A minibinder against the N-acetyltransferase domain of citrate lyase ligase

The starting design was a 76-residue minibinder that laid its second and third helices across strands and adjoining loops of the N-acetyltransferase domain of Escherichia coli [citrate [pro-3S]-lyase] ligase. All structures here were predicted, and every binding outcome was inferred from them rather than measured.

Target sequence: MFGNDIFTRVKRSENKKMAEIAQFLHENDLSVDTTVEVFITVTRDEKLIACGGIAGNIIKCVAISESVRGEGLALTLATELINLAYERHSTHLFIYTKTEYEALFRQCGFSTLTSVPGVMVLMENSAT

Starting design: DKERFKRIKKRFEKAIEDVKKGFKDGKLSKDLTKGLINFLNKVIKRLDKYEKGESNYTLDDFEDIVDGFLTEYKLL

The predicted pose of the binder on its target:
């Protein structure tokens, strides 16, 4: 359960928090994408353990610390990102993410449009 | 708008050219090059459907997709 985990929305203008996000992404072989407008961060004991960002209708910059894998945190983060994207009037969403997160977003109802095996996937939500 | 569509399609075509150059310059493996070109061609097929009025994608969607690809490609 995630009782002591704090989910925070971080705007690009929040320089101190953005520096922490940039470092966390770098540790996960990612960079802060300048098109990302808002991040959701997850902190545990004041330490950043997961994040993801939204650029228009694309979810990207998803990283989850290895130390918290298997706790169900990833699914909660994905749900929060999807809900935030919907709040921004996006009904057709895309996800750029590492191959390792494909199964997570498939659980959320996304399907793969195309991929580069072992590198990245582009996913979209199912049409209703 | 037809002019915007043409510009976006050219961006995808240029991305393919960039990937081919990366392979020629020895920066990309054969398998990675094939994967990247296949990735782009899959989206170009959706652009072709858009041109025929057969896609629910918007031009903003395609522009976001190519921007996202170029960002990820720079990290390789």
């Amino acid at each position: 359960m995630f009782g002591n985990d704090i989910f925070t929305r971080v705007k690009r203008s929040e320089n101190k928090k953005m520096a922490e996000i940039a470092q966390f992404l770098h540790e996960n072989d990612l960079s802060v994408d300048t098109t990302v407008e808002v991040f959701i961060t997850v902190t545990r004991d004041e330490k950043l353990i997961a994040c993801g960002g939204i650029a228009g209708n694309i979810i990207k910059c998803v990283a989850i610390s290895e130390s918290v894998r298997g706790e169900g945190l990833a699914l909660t983060l994905a749900t929060e990102l999807i809900n935030l994207a919907y709040e921004r009037h996006s009904t057709h969403l895309f996800i750029y993410t590492k191959t390792e997160y494909e199964a997570l977003f498939r659980q959320c109802g996304f399907s793969t449009l195309t991929s580069v095996p072992g590198v990245m996937v582009l996913m979209e939500n199912s049409a209703t | 708008d037809k002019e915007r569509f043409k510009r976006i399609k050219k961006r995808f075509e240029k991305a393919i050219e960039d990937v081919k150059k990366g392979f020629k310059d020895g920066k990309l493996s054969k398998d990675l090059t094939k994967g990247l070109i296949n990735f782009l061609n899959k989206v170009i097929k959706r652009l072709d459907k858009y041109e025929k009025g057969e896609s629910n994608y918007t031009l903003d969607d395609f522009e976001d997709i190519v921007d996202g690809f170029l960002t990820e490609y720079k990290l390789l």

From helix 2, the binder's Phe39 lay against a patch around the target's Val116 and Met120. From helix 3, Ile65 and Phe69 covered the target's Phe94 and Met120, respectively, while the binder's loop residue Tyr57 rested on the target's His92 and Phe94. Each variant was made from the running best, initially this design.

N38Y, in helix 2, was predicted to bind far worse. The binder's Asn38 had only grazed the target's Thr114, yet with tyrosine no reliable binding pose emerged. So slight a contact does not explain the loss.

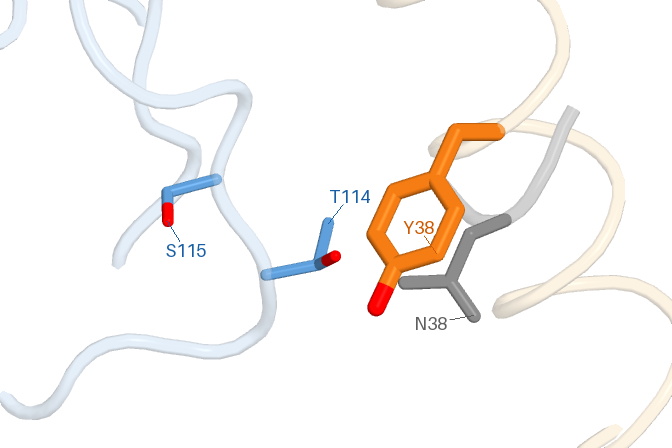
N38Y beside target Thr114 and Ser115, with the old side chain gray, the new one orange and target residues blue. Here and below, any dashes link polar atoms that lie close in one sampled model; some don't hold up in repeat predictions, and the text doesn't count them.

K42S and R46Y together were expected to hurt badly. In helix 2, Lys42 had leaned on the target's Thr114 and Arg46 had formed a salt bridge with its Glu124. The variant could not be placed with confidence, and neither replacement can be blamed alone.

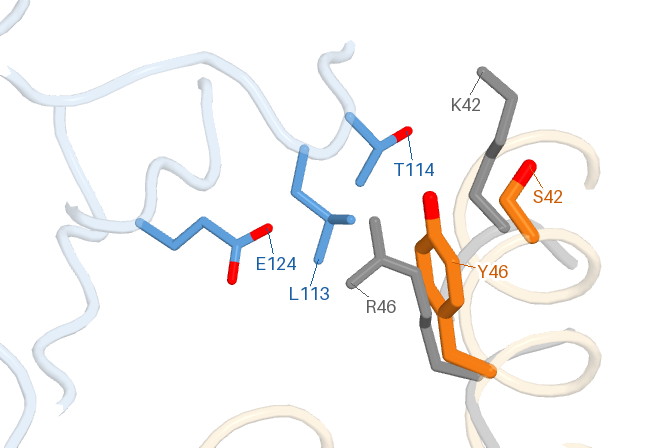
K42S and R46Y, laid onto the earlier pose, with target Leu113, Thr114 and Glu124.

F69I, in helix 3, was computed to be strongly unfavorable. Phe69 had covered the target's Met120 and shared a backbone hydrogen bond with its Tyr96. Isoleucine left the pose uncertain, suggesting that a shorter, branched side chain could not stand in for the ring.

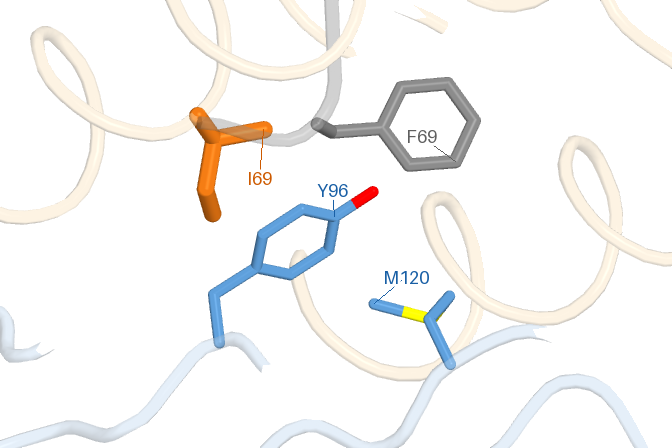
F69I with target Tyr96 and Met120.

With F39M the modelled interface improved, and this became the running best. Methionine kept the ring's contacts with the target's Thr114, Ser115, Val116 and Met120 but gave up Tyr96 and Leu122. A flexible hydrophobic chain may have fitted this patch more comfortably, even while touching less of it.

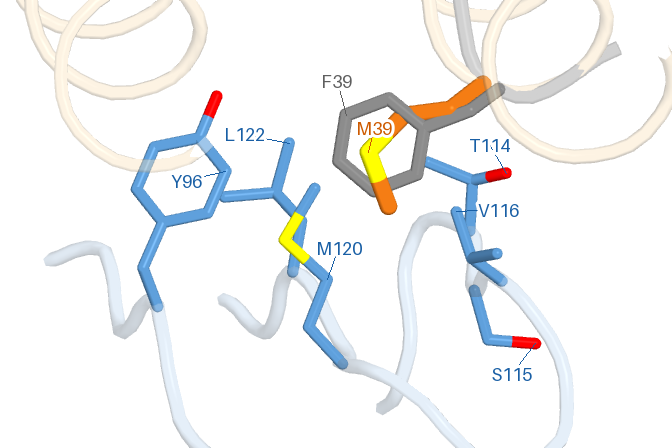
F39M among target Tyr96, Thr114, Ser115, Val116, Met120 and Leu122.

L75R, at the end of helix 3, left predicted binding about the same and was not kept. Leucine had rested against the target's Ser31; arginine hydrogen-bonded to that serine and lay against the neighboring Leu30, apparently an even trade.

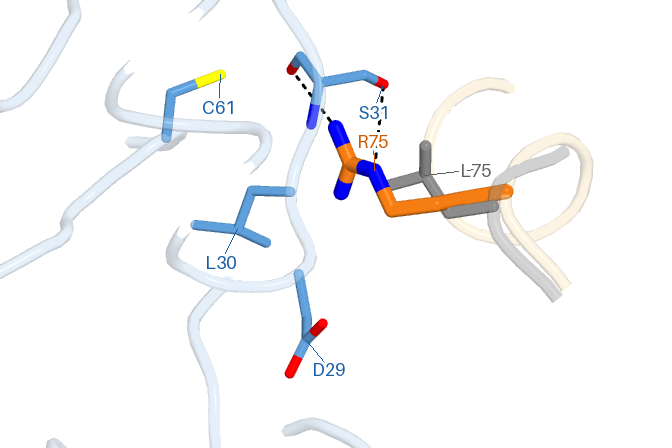
L75R near target Asp29, Leu30, Ser31 and Cys61.

The modelled interface deteriorated sharply with M39H and L76A, which gave no dependable pose. Met39 had occupied the patch around the target's Val116, whereas the binder's terminal Leu76 had only brushed target Val119. Polar histidine in a largely hydrophobic site is the likelier cause, though the replacements were not separated.

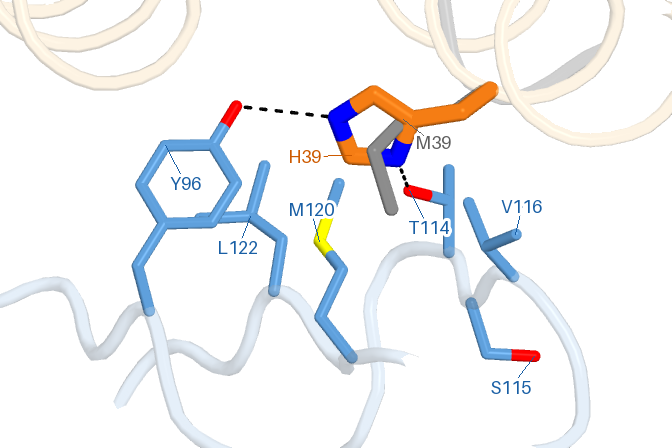
M39H among target Tyr96, Thr114, Ser115, Val116, Met120 and Leu122.

R46K was computed to be neutral, so arginine stayed. In the running best, Arg46 no longer bridged to the target's Glu124 and merely skimmed its Leu113, as did lysine.

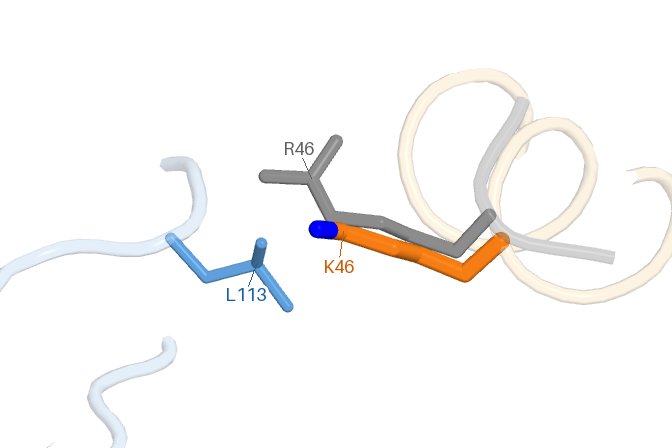
R46K beside target Leu113.

G68W, in helix 3, was predicted to bind much worse. Glycine had sat just within reach of the target's Lys60 and Tyr96, and with tryptophan the binder found no convincing position. There was probably too little room for an indole ring.

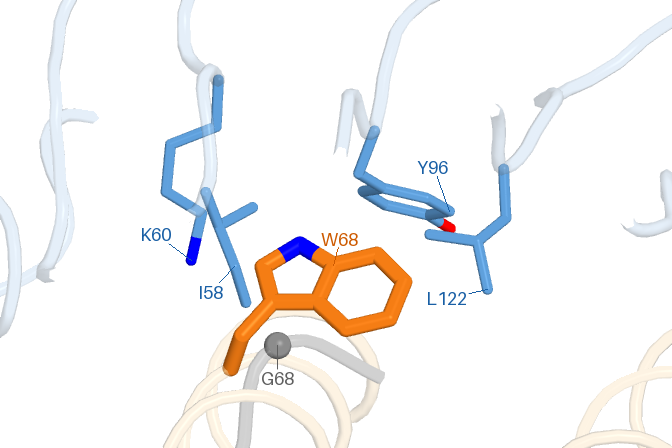
G68W with target Ile58, Lys60, Tyr96 and Leu122.

D61I, also in helix 3, was expected to help and was carried forward. Aspartate had hydrogen-bonded to the target's Asn57 and touched its Phe94. Isoleucine gave up the bond but packed against both residues and target His92, suggesting that this aromatic surface preferred a nonpolar neighbor to a carboxylate.

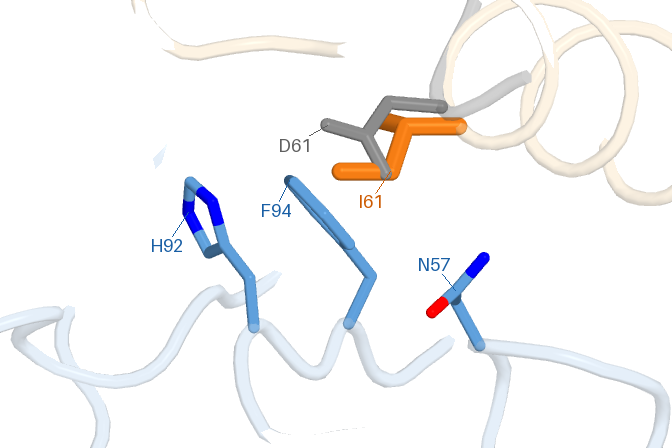
D61I with target Asn57, His92 and Phe94.

E72D was computed to be highly unfavorable. From helix 3, Glu72 had stretched across the target's Tyr96 and Met120. The shorter aspartate kept Tyr96 and gained a salt bridge to target Lys60, but sat near the like charge of target Asp33, and both it and the binder's Phe69 lost Met120. Repulsion and poorer packing plausibly outweighed the new bridge.

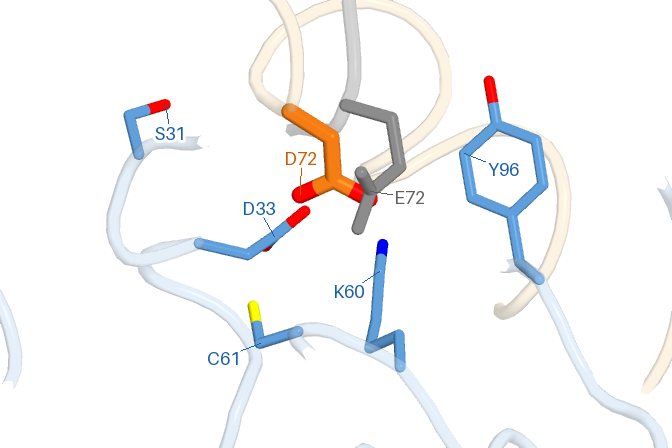
E72D, with the old binder laid onto the new pose, near target Asp33, Lys60 and Tyr96.

The variant combining I61M and L75R was predicted to bind better and became the running best. Met61 kept isoleucine's contacts with the target's Asn57, His92 and Phe94. Where Leu75 had hardly reached target Ser31, Arg75 hydrogen-bonded to the backbone of target Asp29 and lay along Leu30. Elsewhere, the binder's Leu32 met target Val119, and its Phe69 exchanged the hydrogen bond to target Tyr96 for packing. L75R had been neutral alone, but in an earlier background, so the credit stays with the pair.

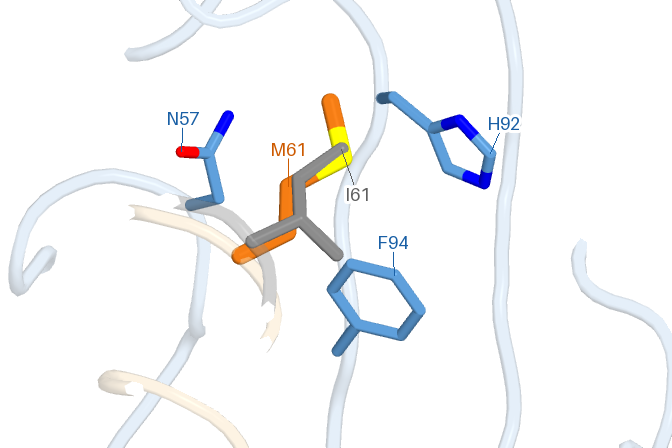
I61M with target Asn57, His92 and Phe94.

Y57K made the modelled interface deteriorate severely. The loop tyrosine had covered the target's His92 and Phe94 and hydrogen-bonded to its Glu124, while lysine held no lasting contact. The binder's Arg46 regained its bridge to Glu124, which apparently could not make up for the ring and hydroxyl.

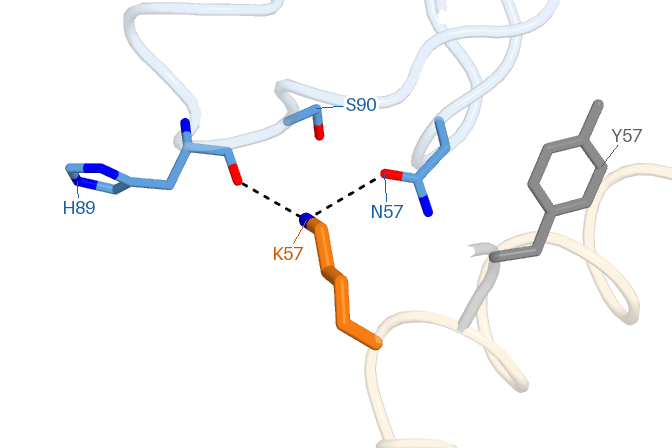
Y57K, with the old binder laid onto the new pose, near target Asn57, His89 and Ser90.

R46V was expected neither to help nor to hurt, and was set aside. Arginine had rested on the target's Leu113 and valine made no stable contact, so that packing seemed dispensable.

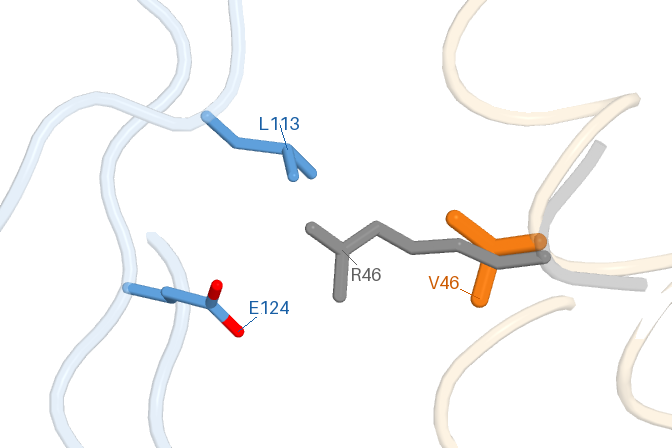
R46V with target Leu113 and Glu124.

Predicted binding hardly moved with the loop replacement N56H, and the running best stood. Asparagine had only grazed the target's His92 and histidine found no steady partner, as befits a peripheral position.

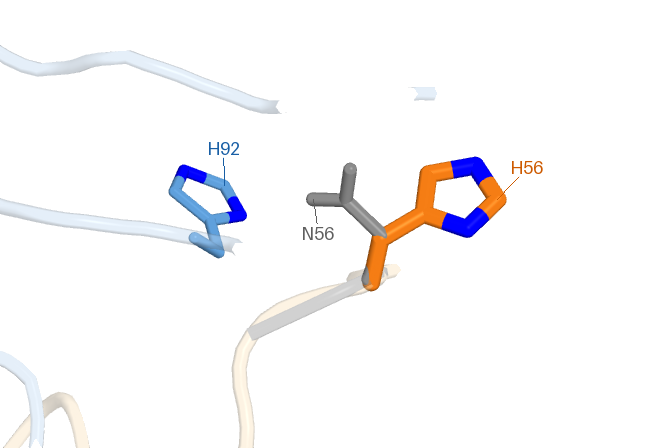
N56H beside target His92.

G68W, tried on the updated running best, was again computed to be very unfavorable. Glycine had lightly touched the target's Ile58, Lys60 and Tyr96, and tryptophan now pressed on Tyr96 and Met120. However, the binder's Asp64, Ile65 and Thr71 lost their hydrogen bonds to the target's Asn57, Tyr96 and Asp33, respectively, as though the ring had wedged helix 3 out of position.

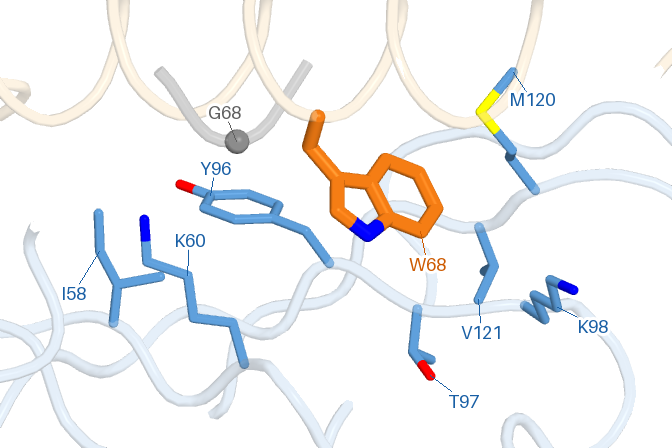
G68W among target Ile58, Lys60, Tyr96, Lys98 and Met120.

N38Q left the modelled interface essentially unchanged and was not retained. Asparagine's faint contact with the target's Thr114 disappeared at no evident cost, so this position tolerated a longer amide, although it had not tolerated tyrosine in the starting design.

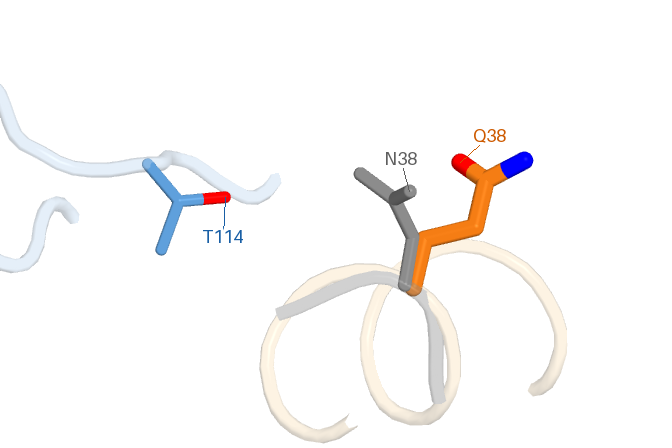
N38Q beside target Thr114.

Together, K42Q and D64N were predicted to bind far worse. Gln42 still lay on the target's Thr114. In helix 3, Asn64 still touched target Ile58 and hydrogen-bonded to Asn57, though aspartate had bonded to that residue's backbone. The binder's Leu32, Met61 and Phe69 lost packing against the target's Val119, Asn57 and Tyr96, respectively. Removing either charge may have mattered, but the local contacts do not explain so large a drop.

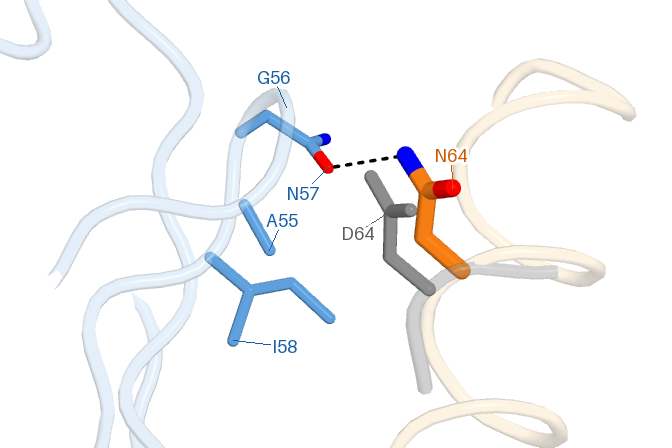
D64N with target Ala55, Gly56, Asn57 and Ile58.

R46K with Y57A was expected to hurt greatly. Lys46 kept arginine's contact with the target's Leu113, reached its Phe94 and formed a salt bridge to its Glu124. Ala57, however, retained only a trace of tyrosine's contact with target His92 and none with Phe94 or Glu124. Since R46K alone had earlier been neutral and Y57K very costly, the missing tyrosine was the probable cause.

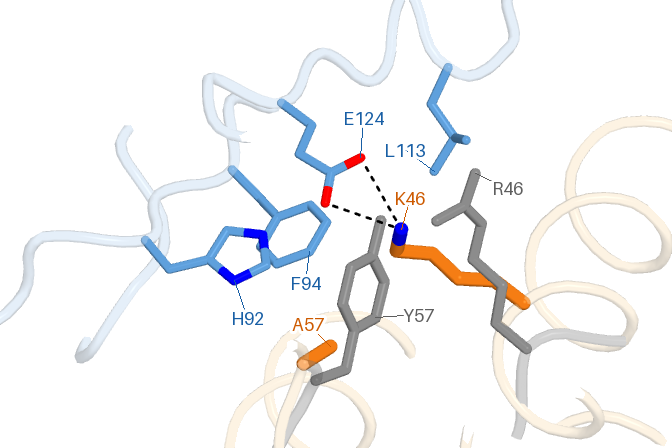
R46K and Y57A with target His92, Phe94, Leu113 and Glu124.

The best design overall carried F39M, D61M (by way of isoleucine) and L75R. Its interface was confidently modelled, and it was predicted to bind far better than the start.

Final design: DKERFKRIKKRFEKAIEDVKKGFKDGKLSKDLTKGLINMLNKVIKRLDKYEKGESNYTLDMFEDIVDGFLTEYKRL

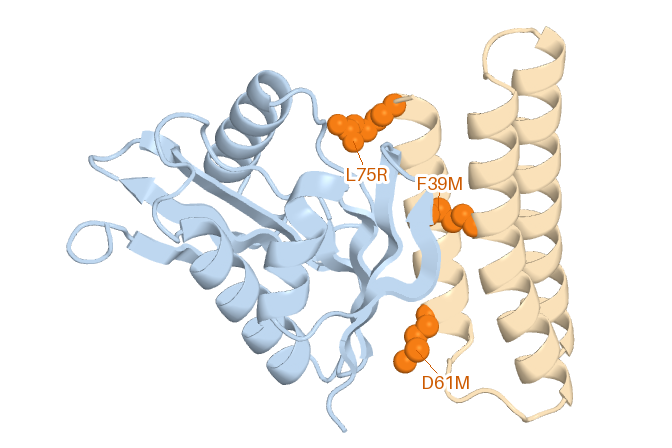
The final complex, with the target pale blue, the binder pale orange and side chains that differ from the start as orange spheres.

Against this target, the predictions favor hydrophobic and aromatic side chains over the strands. The target's His92 and Phe94 are best served by tyrosine at binder position 57, which also bonds to target Glu124, and by a nonpolar chain such as methionine or isoleucine at 61. The surface formed by the target's Tyr96, Val116 and Met120 favors flexible methionine at binder position 39, phenylalanine at 69 and the full reach of glutamate at 72. Binder position 68 is best left as glycine, which seems to let Asp64, Ile65 and Thr71 make their hydrogen bonds, and arginine at 75 suits the target's Asp29 loop when paired with Met61.

Binder positions 46 and 56 tolerated the single replacements tried. The predictions argue against a bulky ring at 38 or 68, shorter side chains at 69 or 72, losing Tyr57, neutralizing Lys42 and Asp64 together, combining K42S with R46Y and, less certainly, placing a polar residue at 39.